Substitutions in an antibody Fv against a Flavobacterium PepSY-like protein

The starting design is a 220-residue antibody Fv modelled against a putative beta-lactamase-inhibitor-like PepSY-like domain-containing protein from Flavobacterium. All structures and binding effects here, however plausible, are computed rather than measured.

Target, possibly one domain of the protein: MTTKFGLQKTLLLGVASILSFACTAQKTTITLAELPAAAQSFVKANFPNQATSYIIKDKDFTETEYELKFTGGAEVEFDEKGNWKEVDANRSTMPATVLPKAIADYNAAHYKGLLVEKIEKKHWGYKLEFTNDLELEFDNSGKFLRIDD

Starting design: VH: EVQLQESGPSLVKPSQTLSLTCSVTGDSITSGFWSWIRKFPGNKLEYMGYILGRSYTYYHPSLKSRISITRDTSKNQYYLQLNSVTTEDTATYYCARLLKNYWGQGTSVTVSS VL: DIVLTQSPATLSVTPGDSVSLSCRASQSINEVLHWYQQKSHESPRLLIKYASTLESGIPSRFSGSGSGTDFTLSINSVETEDFGMYFCQQMFLQPFTFGGGTKLEIK

Predicted structure:
Amino acid sequence: MTTKFGLQKTLLLGVASILSFACTAQKTTITLAELPAAAQSFVKANFPNQATSYIIKDKDFTETEYELKFTGGAEVEFDEKGNWKEVDANRSTMPATVLPKAIADYNAAHYKGLLVEKIEKKHWGYKLEFTNDLELEFDNSGKFLRIDD
Amino acid sequence: EVQLQESGPSLVKPSQTLSLTCSVTGDSITSGFWSWIRKFPGNKLEYMGYILGRSYTYYHPSLKSRISITRDTSKNQYYLQLNSVTTEDTATYYCARLLKNYWGQGTSVTVSS
Amino acid sequence: DIVLTQSPATLSVTPGDSVSLSCRASQSINEVLHWYQQKSHESPRLLIKYASTLESGIPSRFSGSGSGTDFTLSINSVETEDFGMYFCQQMFLQPFTFGGGTKLEIK
């Protein structure tokens, strides 16, 4: 997500003080076993032969999320319940099992031969990026919506 | 303000190669779809192809054996090359970034002996 | 290839009339349909993207609707500057294709 956290800088004394206290985030390194069960299942299903480089639990005031980096370069973000929010291949290979079937079928029919670099789960659907910088948006059912230009 | 400007010959002989340049100012051609489109006599539009990102290209299948779209990012220009032209390639040629509504003025090319 | 069929080919109207232009796709293209206007001696300009989203700077008398295979561009109260060609275009499946156009002309 390219949108910064929504605290707009406002030149007020009280806002600056609140931001100082409110912006203390806690990041801790955790093990694979400490991930929520859903995230552990996702890793087992989609990255069964990859070692983890690090896993970070990122807790702030409103949410907890998890960042997992594999030694092969791929990254996954999970929400507090362990559901994935983003899979970034980081120039590695995107496992085919990560893509919802409808999205994989659309890609095979419409953009054959392009390699997926990143997929994000949004509240409205999915955003997909290929290695050639093509970006596509799909709804929650995996129906193609638009090219993001 | 973003501007696109086509340049190249207005007359090309059959069997020769048509070469056009799109000069872009106000935006970088390193991202987005940078397209070539032509309009035939009789107001028929054809999407010829595009260059995207680092140099991914797509060409209309009917043109694939004859067309090349390339770019020079240091000049912020992209190019159309259409080989072995015939009188049926007579058209007005546009460079465009469609979803941003950027269009060149168009350049009329006649293929004639 | 996806064929876009525009009808009517020519539409003759008096300024002030409201009109609808049709674009039909040979297969579903979801909502991935764009509308362009081209006046004589001008480049095309984008009016509507993704079936119904009005492009910035386009008058509100233009609107678009439809999904799947049937799409409509509507002009509420045609003005003299609206006469010219109208094209639909799909970006659902490569190759991207244009419709054959509708000429809007003064009666």

Numbering is sequential along each chain. Binder residues are marked heavy or light, and unmarked residues are the target's.

The Fv sits across helical Y106 and H110, strand residues including L134, R146, I147 and D149, and nearby loops. Light F92, light L93 and light Q94 face the helix and adjoining Y111, while light N30 and light Y50 hydrogen-bond to the target's backbone. Heavy F33 and heavy L52 cover L134. Salt bridges join heavy R97 to D149 and light E31 to K143.

The first mutant is light F96L, in CDR-L3, where phenylalanine grazes Y111 and I147. With leucine, the binder is predicted to bind much less readily. The model cannot place it reliably, so new contacts are unknown. Perhaps the ring fills space that leucine cannot. The start remains the running best.

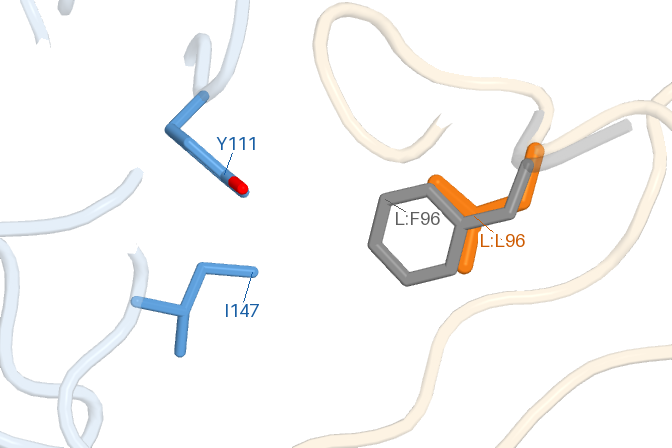
Light F96L beside Y111 and I147, with the old side chain gray, the new one orange and target residues blue. Each close-up shows one of several predicted models, with close polar atoms joined by dashes; the text follows the consensus of the predictions, so the two can differ.

Light Y50T replaces the CDR-L2 tyrosine that lies against R146 and hydrogen-bonds to the I147 backbone. Predicted binding deteriorates, and no dependable pose emerges. Threonine retains a hydroxyl but is probably too short to reach that backbone.

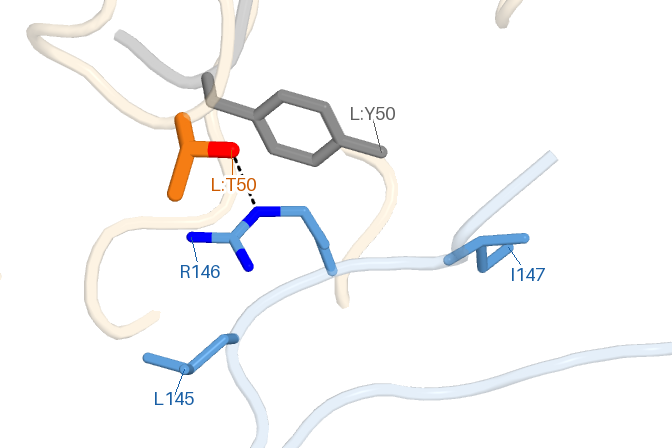
Light Y50T with target L145, R146 and I147.

Heavy G32Y comes with light Q94Y. The CDR-H1 glycine just reaches D149, and the CDR-L3 glutamine rests against Y111. Together the substitutions yield a much looser predicted binder, whose position is uncertain. Either new ring might crowd the interface, but their effects cannot be separated.

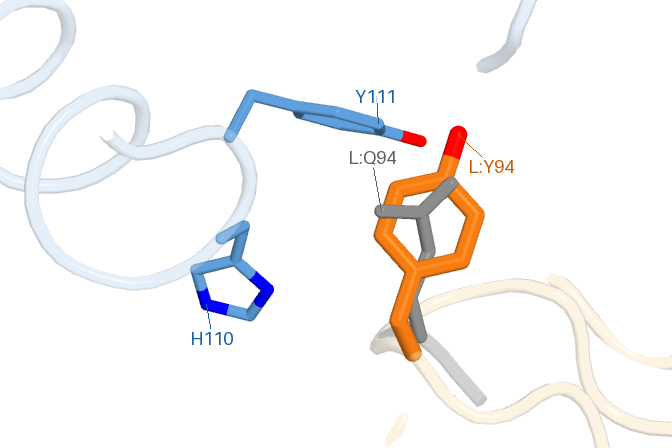
Light Q94Y, laid onto the earlier design's pose, with target H110 and Y111.

The next mutant pairs heavy F33W with heavy L52N. The CDR-H1 phenylalanine contacts L134, I147 and D149, and the CDR-H2 leucine also meets L134. The prediction is a large impairment, with no trustworthy pose. Enlarging one side chain while making the other polar may spoil the fit around hydrophobic L134, though neither can be singled out.

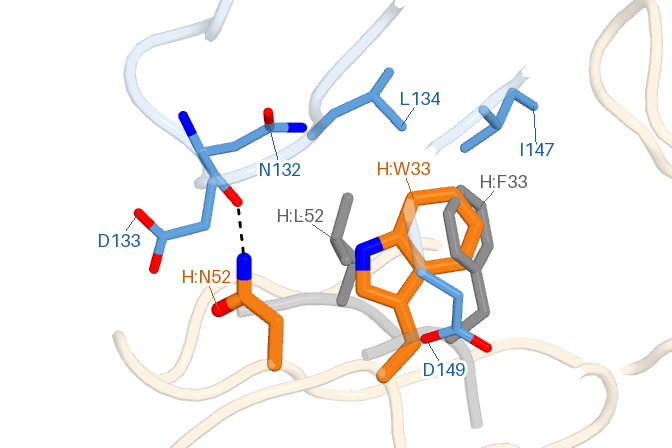
Heavy F33W and heavy L52N with target N132, D133, L134, I147 and D149.

Light F96W returns to the phenylalanine that skims Y111 and I147. In the model, this substitution likely favors complex formation. Tryptophan settles against I147, heavy F33 and heavy Y56 gain contact with Y111, and the light Q94 backbone hydrogen-bonds to H110. The light E31 salt bridge to K143 goes, as do the contacts of heavy Y56 with N132 and of the light F92 side chain with Y106. Leucine, phenylalanine and tryptophan rank in order of size, suggesting that a broad ring best reaches this hydrophobic patch. This mutant becomes the running best.

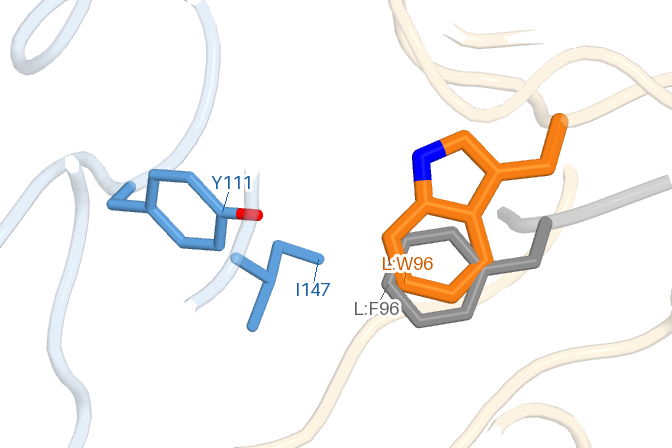
Light F96W with target Y111 and I147.

Heavy R97Y changes the CDR-H3 arginine that forms a salt bridge with D149. The binder is now expected to bind much less readily. Its placement is unresolved, but neutral tyrosine cannot balance the aspartate's charge, a likely cause.

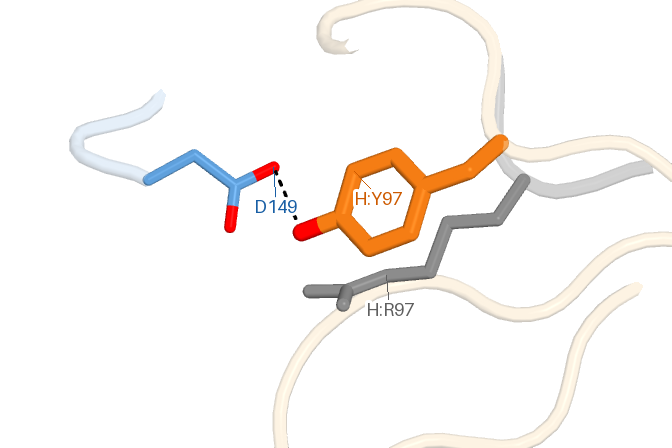
Heavy R97Y with target D149.

Heavy L52N now appears alone, replacing the leucine against L134. Computed binding after this substitution deteriorates. Asparagine hydrogen-bonds to the N132 backbone, heavy R54 forms a salt bridge with D133, and heavy Y56 regains N132. However, heavy F33 loses Y111 and I147, and heavy Y56 loses Y111. The new polar contacts apparently do not repay the lost hydrophobic ones.

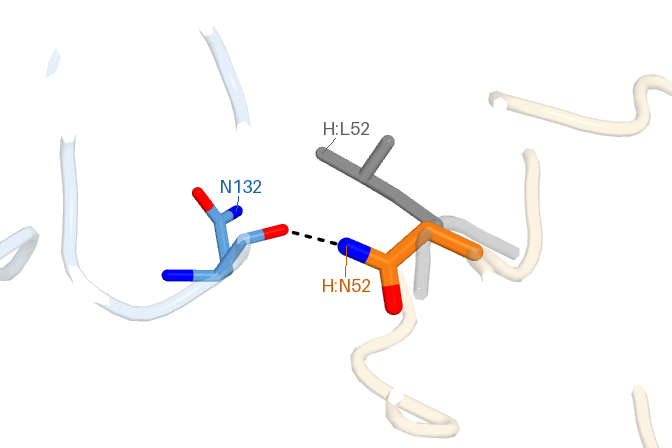
Heavy L52N near target N132, with the old binder laid onto the new pose.

Light N30I alters the CDR-L1 asparagine that touches K143 and hydrogen-bonds to the F144 backbone. It yields a much looser binder in the model. Isoleucine lies against both residues, but its side chain cannot make the hydrogen bond. Heavy Y56 also leaves Y111, and the bond between light Q94 and H110 rearranges. Covering a polar backbone group without offering it a partner is probably costly.

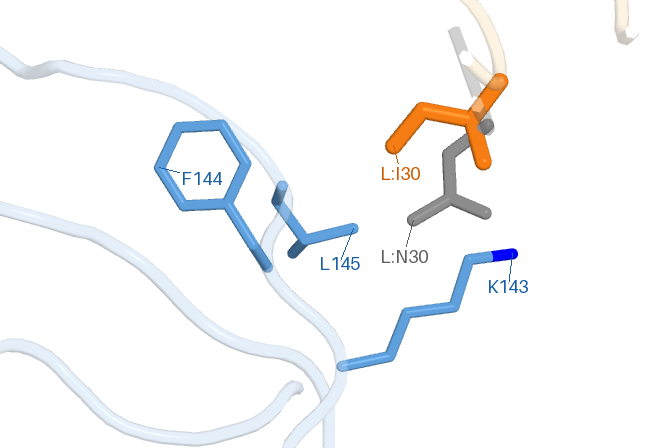
Light N30I with target K143, F144 and L145.

Heavy F33R replaces the ring now nestled among Y111, L134 and I147. The computed result is a probable impairment. Arginine trades those contacts for a salt bridge to D149. Elsewhere, some starting contacts return, including the light E31 salt bridge, while heavy Y56 loses Y111 and light Q94 loses its bond to H110. Since heavy R97 already pairs with D149, extra charge seems worth less than hydrophobic cover.

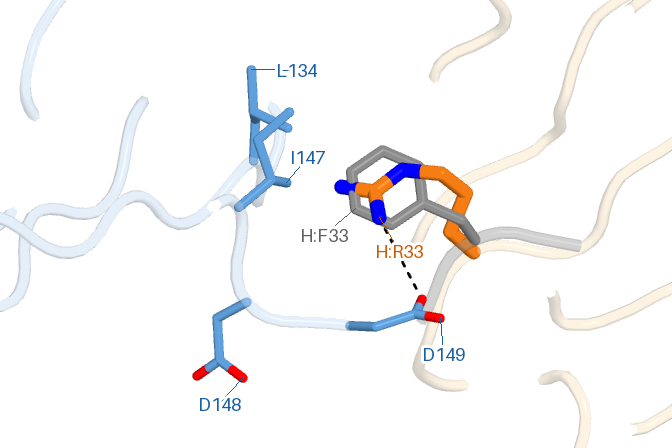
Heavy F33R with target L134, I147, D148 and D149, the old binder laid onto the new pose.

Heavy G53Y is combined with light Q94F. The CDR-H2 glycine brushes N132, while the glutamine contacts H110 and bonds to it through its own backbone. The pair is predicted to strongly disfavor complex formation, and no convincing pose results. Both mutants with a large ring at light 94 fare badly, but each also replaces a heavy-chain glycine, so crowding or loop strain could arise on either chain.

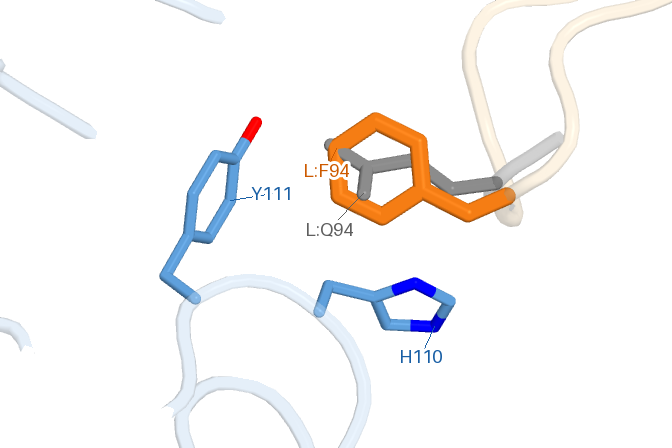
Light Q94F, laid onto the earlier design's pose, with target H110 and Y111.

Light V32W enlarges the CDR-L1 valine that sits against F144. The binder is now predicted to engage the target far less readily, and its position is unclear. A space suited to valine may be too small for tryptophan.

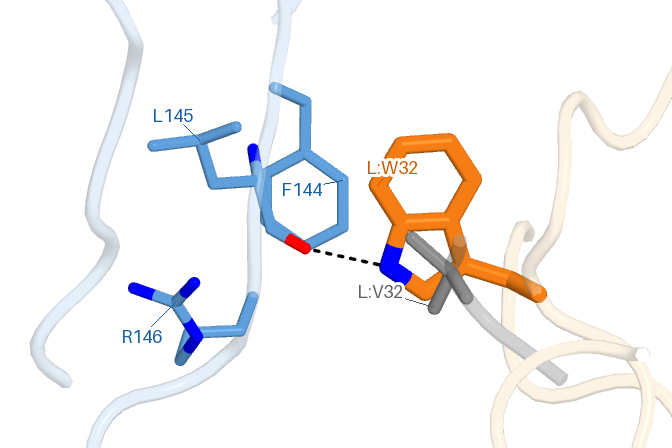
Light V32W with target F144, L145 and R146.

Light F92L changes a CDR-L3 residue that contacts F144 and hydrogen-bonds through its backbone to Y106. Predicted binding improves greatly. Leucine keeps both interactions, and heavy Y56 gains a hydrogen bond to the K112 backbone. The smaller side chain may let the Fv seat better, although the local contacts do not explain so large a gain. Light F92L joins light F96W in the running best.

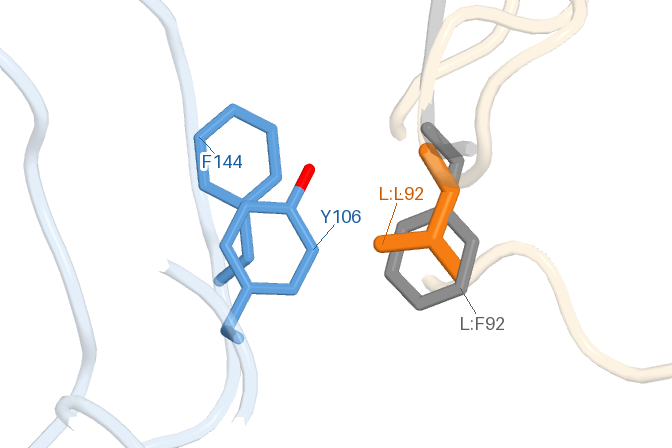
Light F92L with target Y106 and F144.

Heavy Y50R replaces a CDR-H2 tyrosine in glancing contact with Y111. It yields a much looser modelled binder. Arginine also only grazes Y111, and heavy L52 gains contact with N132, which hardly explains the drop. A poorly accommodated charge or lost support for neighbouring residues is possible.

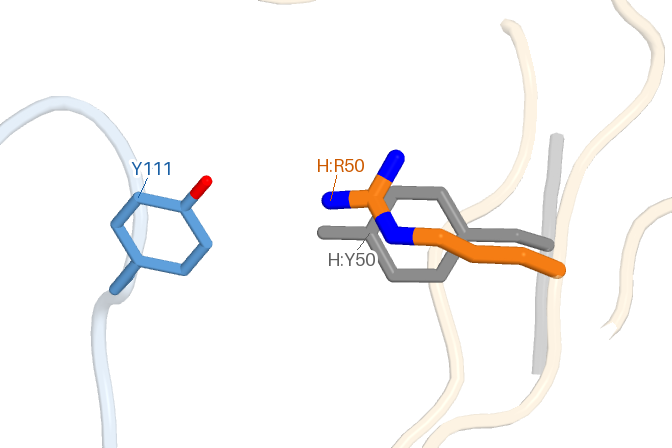
Heavy Y50R with target Y111.

Light L93I and light Q94H change adjacent CDR-L3 residues. Both old residues touch H110, and the glutamine's backbone hydrogen-bonds to it. The model indicates a probable improvement. These contacts persist, while histidine adds a hydrogen bond to the H110 backbone and rests against Y111. Light L92 also closes against Y106. A compact polar ring may suit light 94 better than phenylalanine or tyrosine, but neither substitution is tested alone, so the gain belongs to the pair. Both enter the running best.

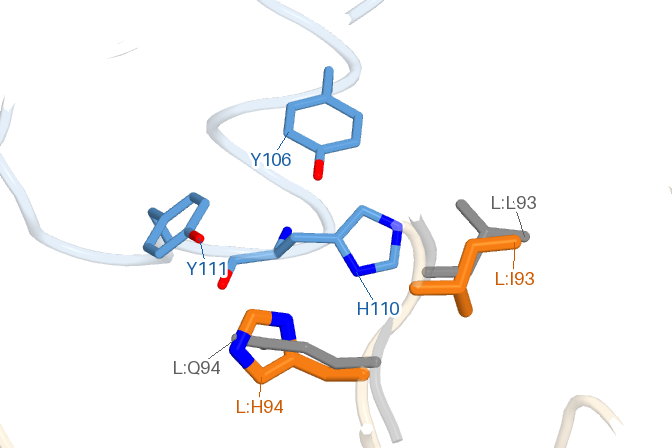
Light Q94H and light L93I with target Y106, H110 and Y111.

Heavy Y50N revisits the tyrosine at the edge of Y111. By prediction, it disfavors complex formation. Asparagine makes no lasting target contact, heavy L52 gains N132, and heavy Y56 loses both Y111 and its bond to the K112 backbone. With arginine also disfavored, the tyrosine ring may help shape the binding surface despite touching little. The running best is unchanged.

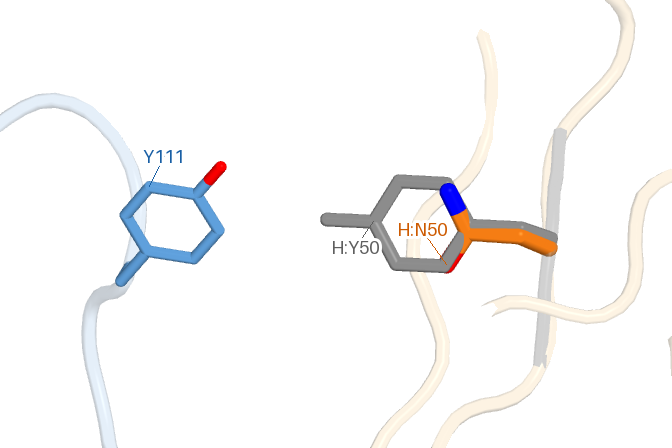
Heavy Y50N with target Y111.

The best design overall carries light F92L, light L93I, light Q94H and light F96W, with the original heavy chain. It is predicted to bind far better than the start, and its interface is modelled with confidence.

Final design: VH: EVQLQESGPSLVKPSQTLSLTCSVTGDSITSGFWSWIRKFPGNKLEYMGYILGRSYTYYHPSLKSRISITRDTSKNQYYLQLNSVTTEDTATYYCARLLKNYWGQGTSVTVSS VL: DIVLTQSPATLSVTPGDSVSLSCRASQSINEVLHWYQQKSHESPRLLIKYASTLESGIPSRFSGSGSGTDFTLSINSVETEDFGMYFCQQMLIHPWTFGGGTKLEIK

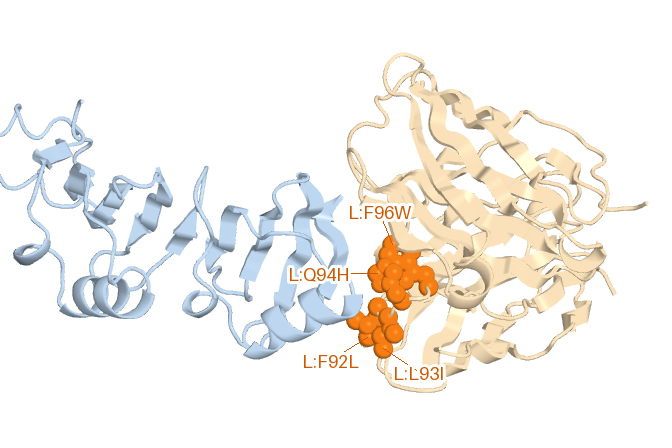
The whole final complex, with the target pale blue, the binder pale orange and side chains that differ from the start as orange spheres.

Against this target, the predictions favor hydrophobic cover over Y111, L134 and I147, supplied by heavy F33, heavy L52, heavy Y56, heavy L99 and the broad ring of light W96. Beside F144 they favor modest aliphatic side chains, light V32 and light L92. Around H110 they favor light I93 and light H94 together, a hydrophobic residue beside a small hydrogen-bonding ring.

They also favor keeping the polar anchors: positive heavy R97 at D149, and light N30 and light Y50 at the backbones of F144 and I147. Heavy Y50 is best left as tyrosine. The changes to avoid are removing those anchors, trading hydrophobic cover for polar contacts at heavy 33 or heavy 52, shrinking light 96, putting a bulky ring at light 32, and combining a large ring at light 94 with tyrosine in place of heavy G32 or heavy G53.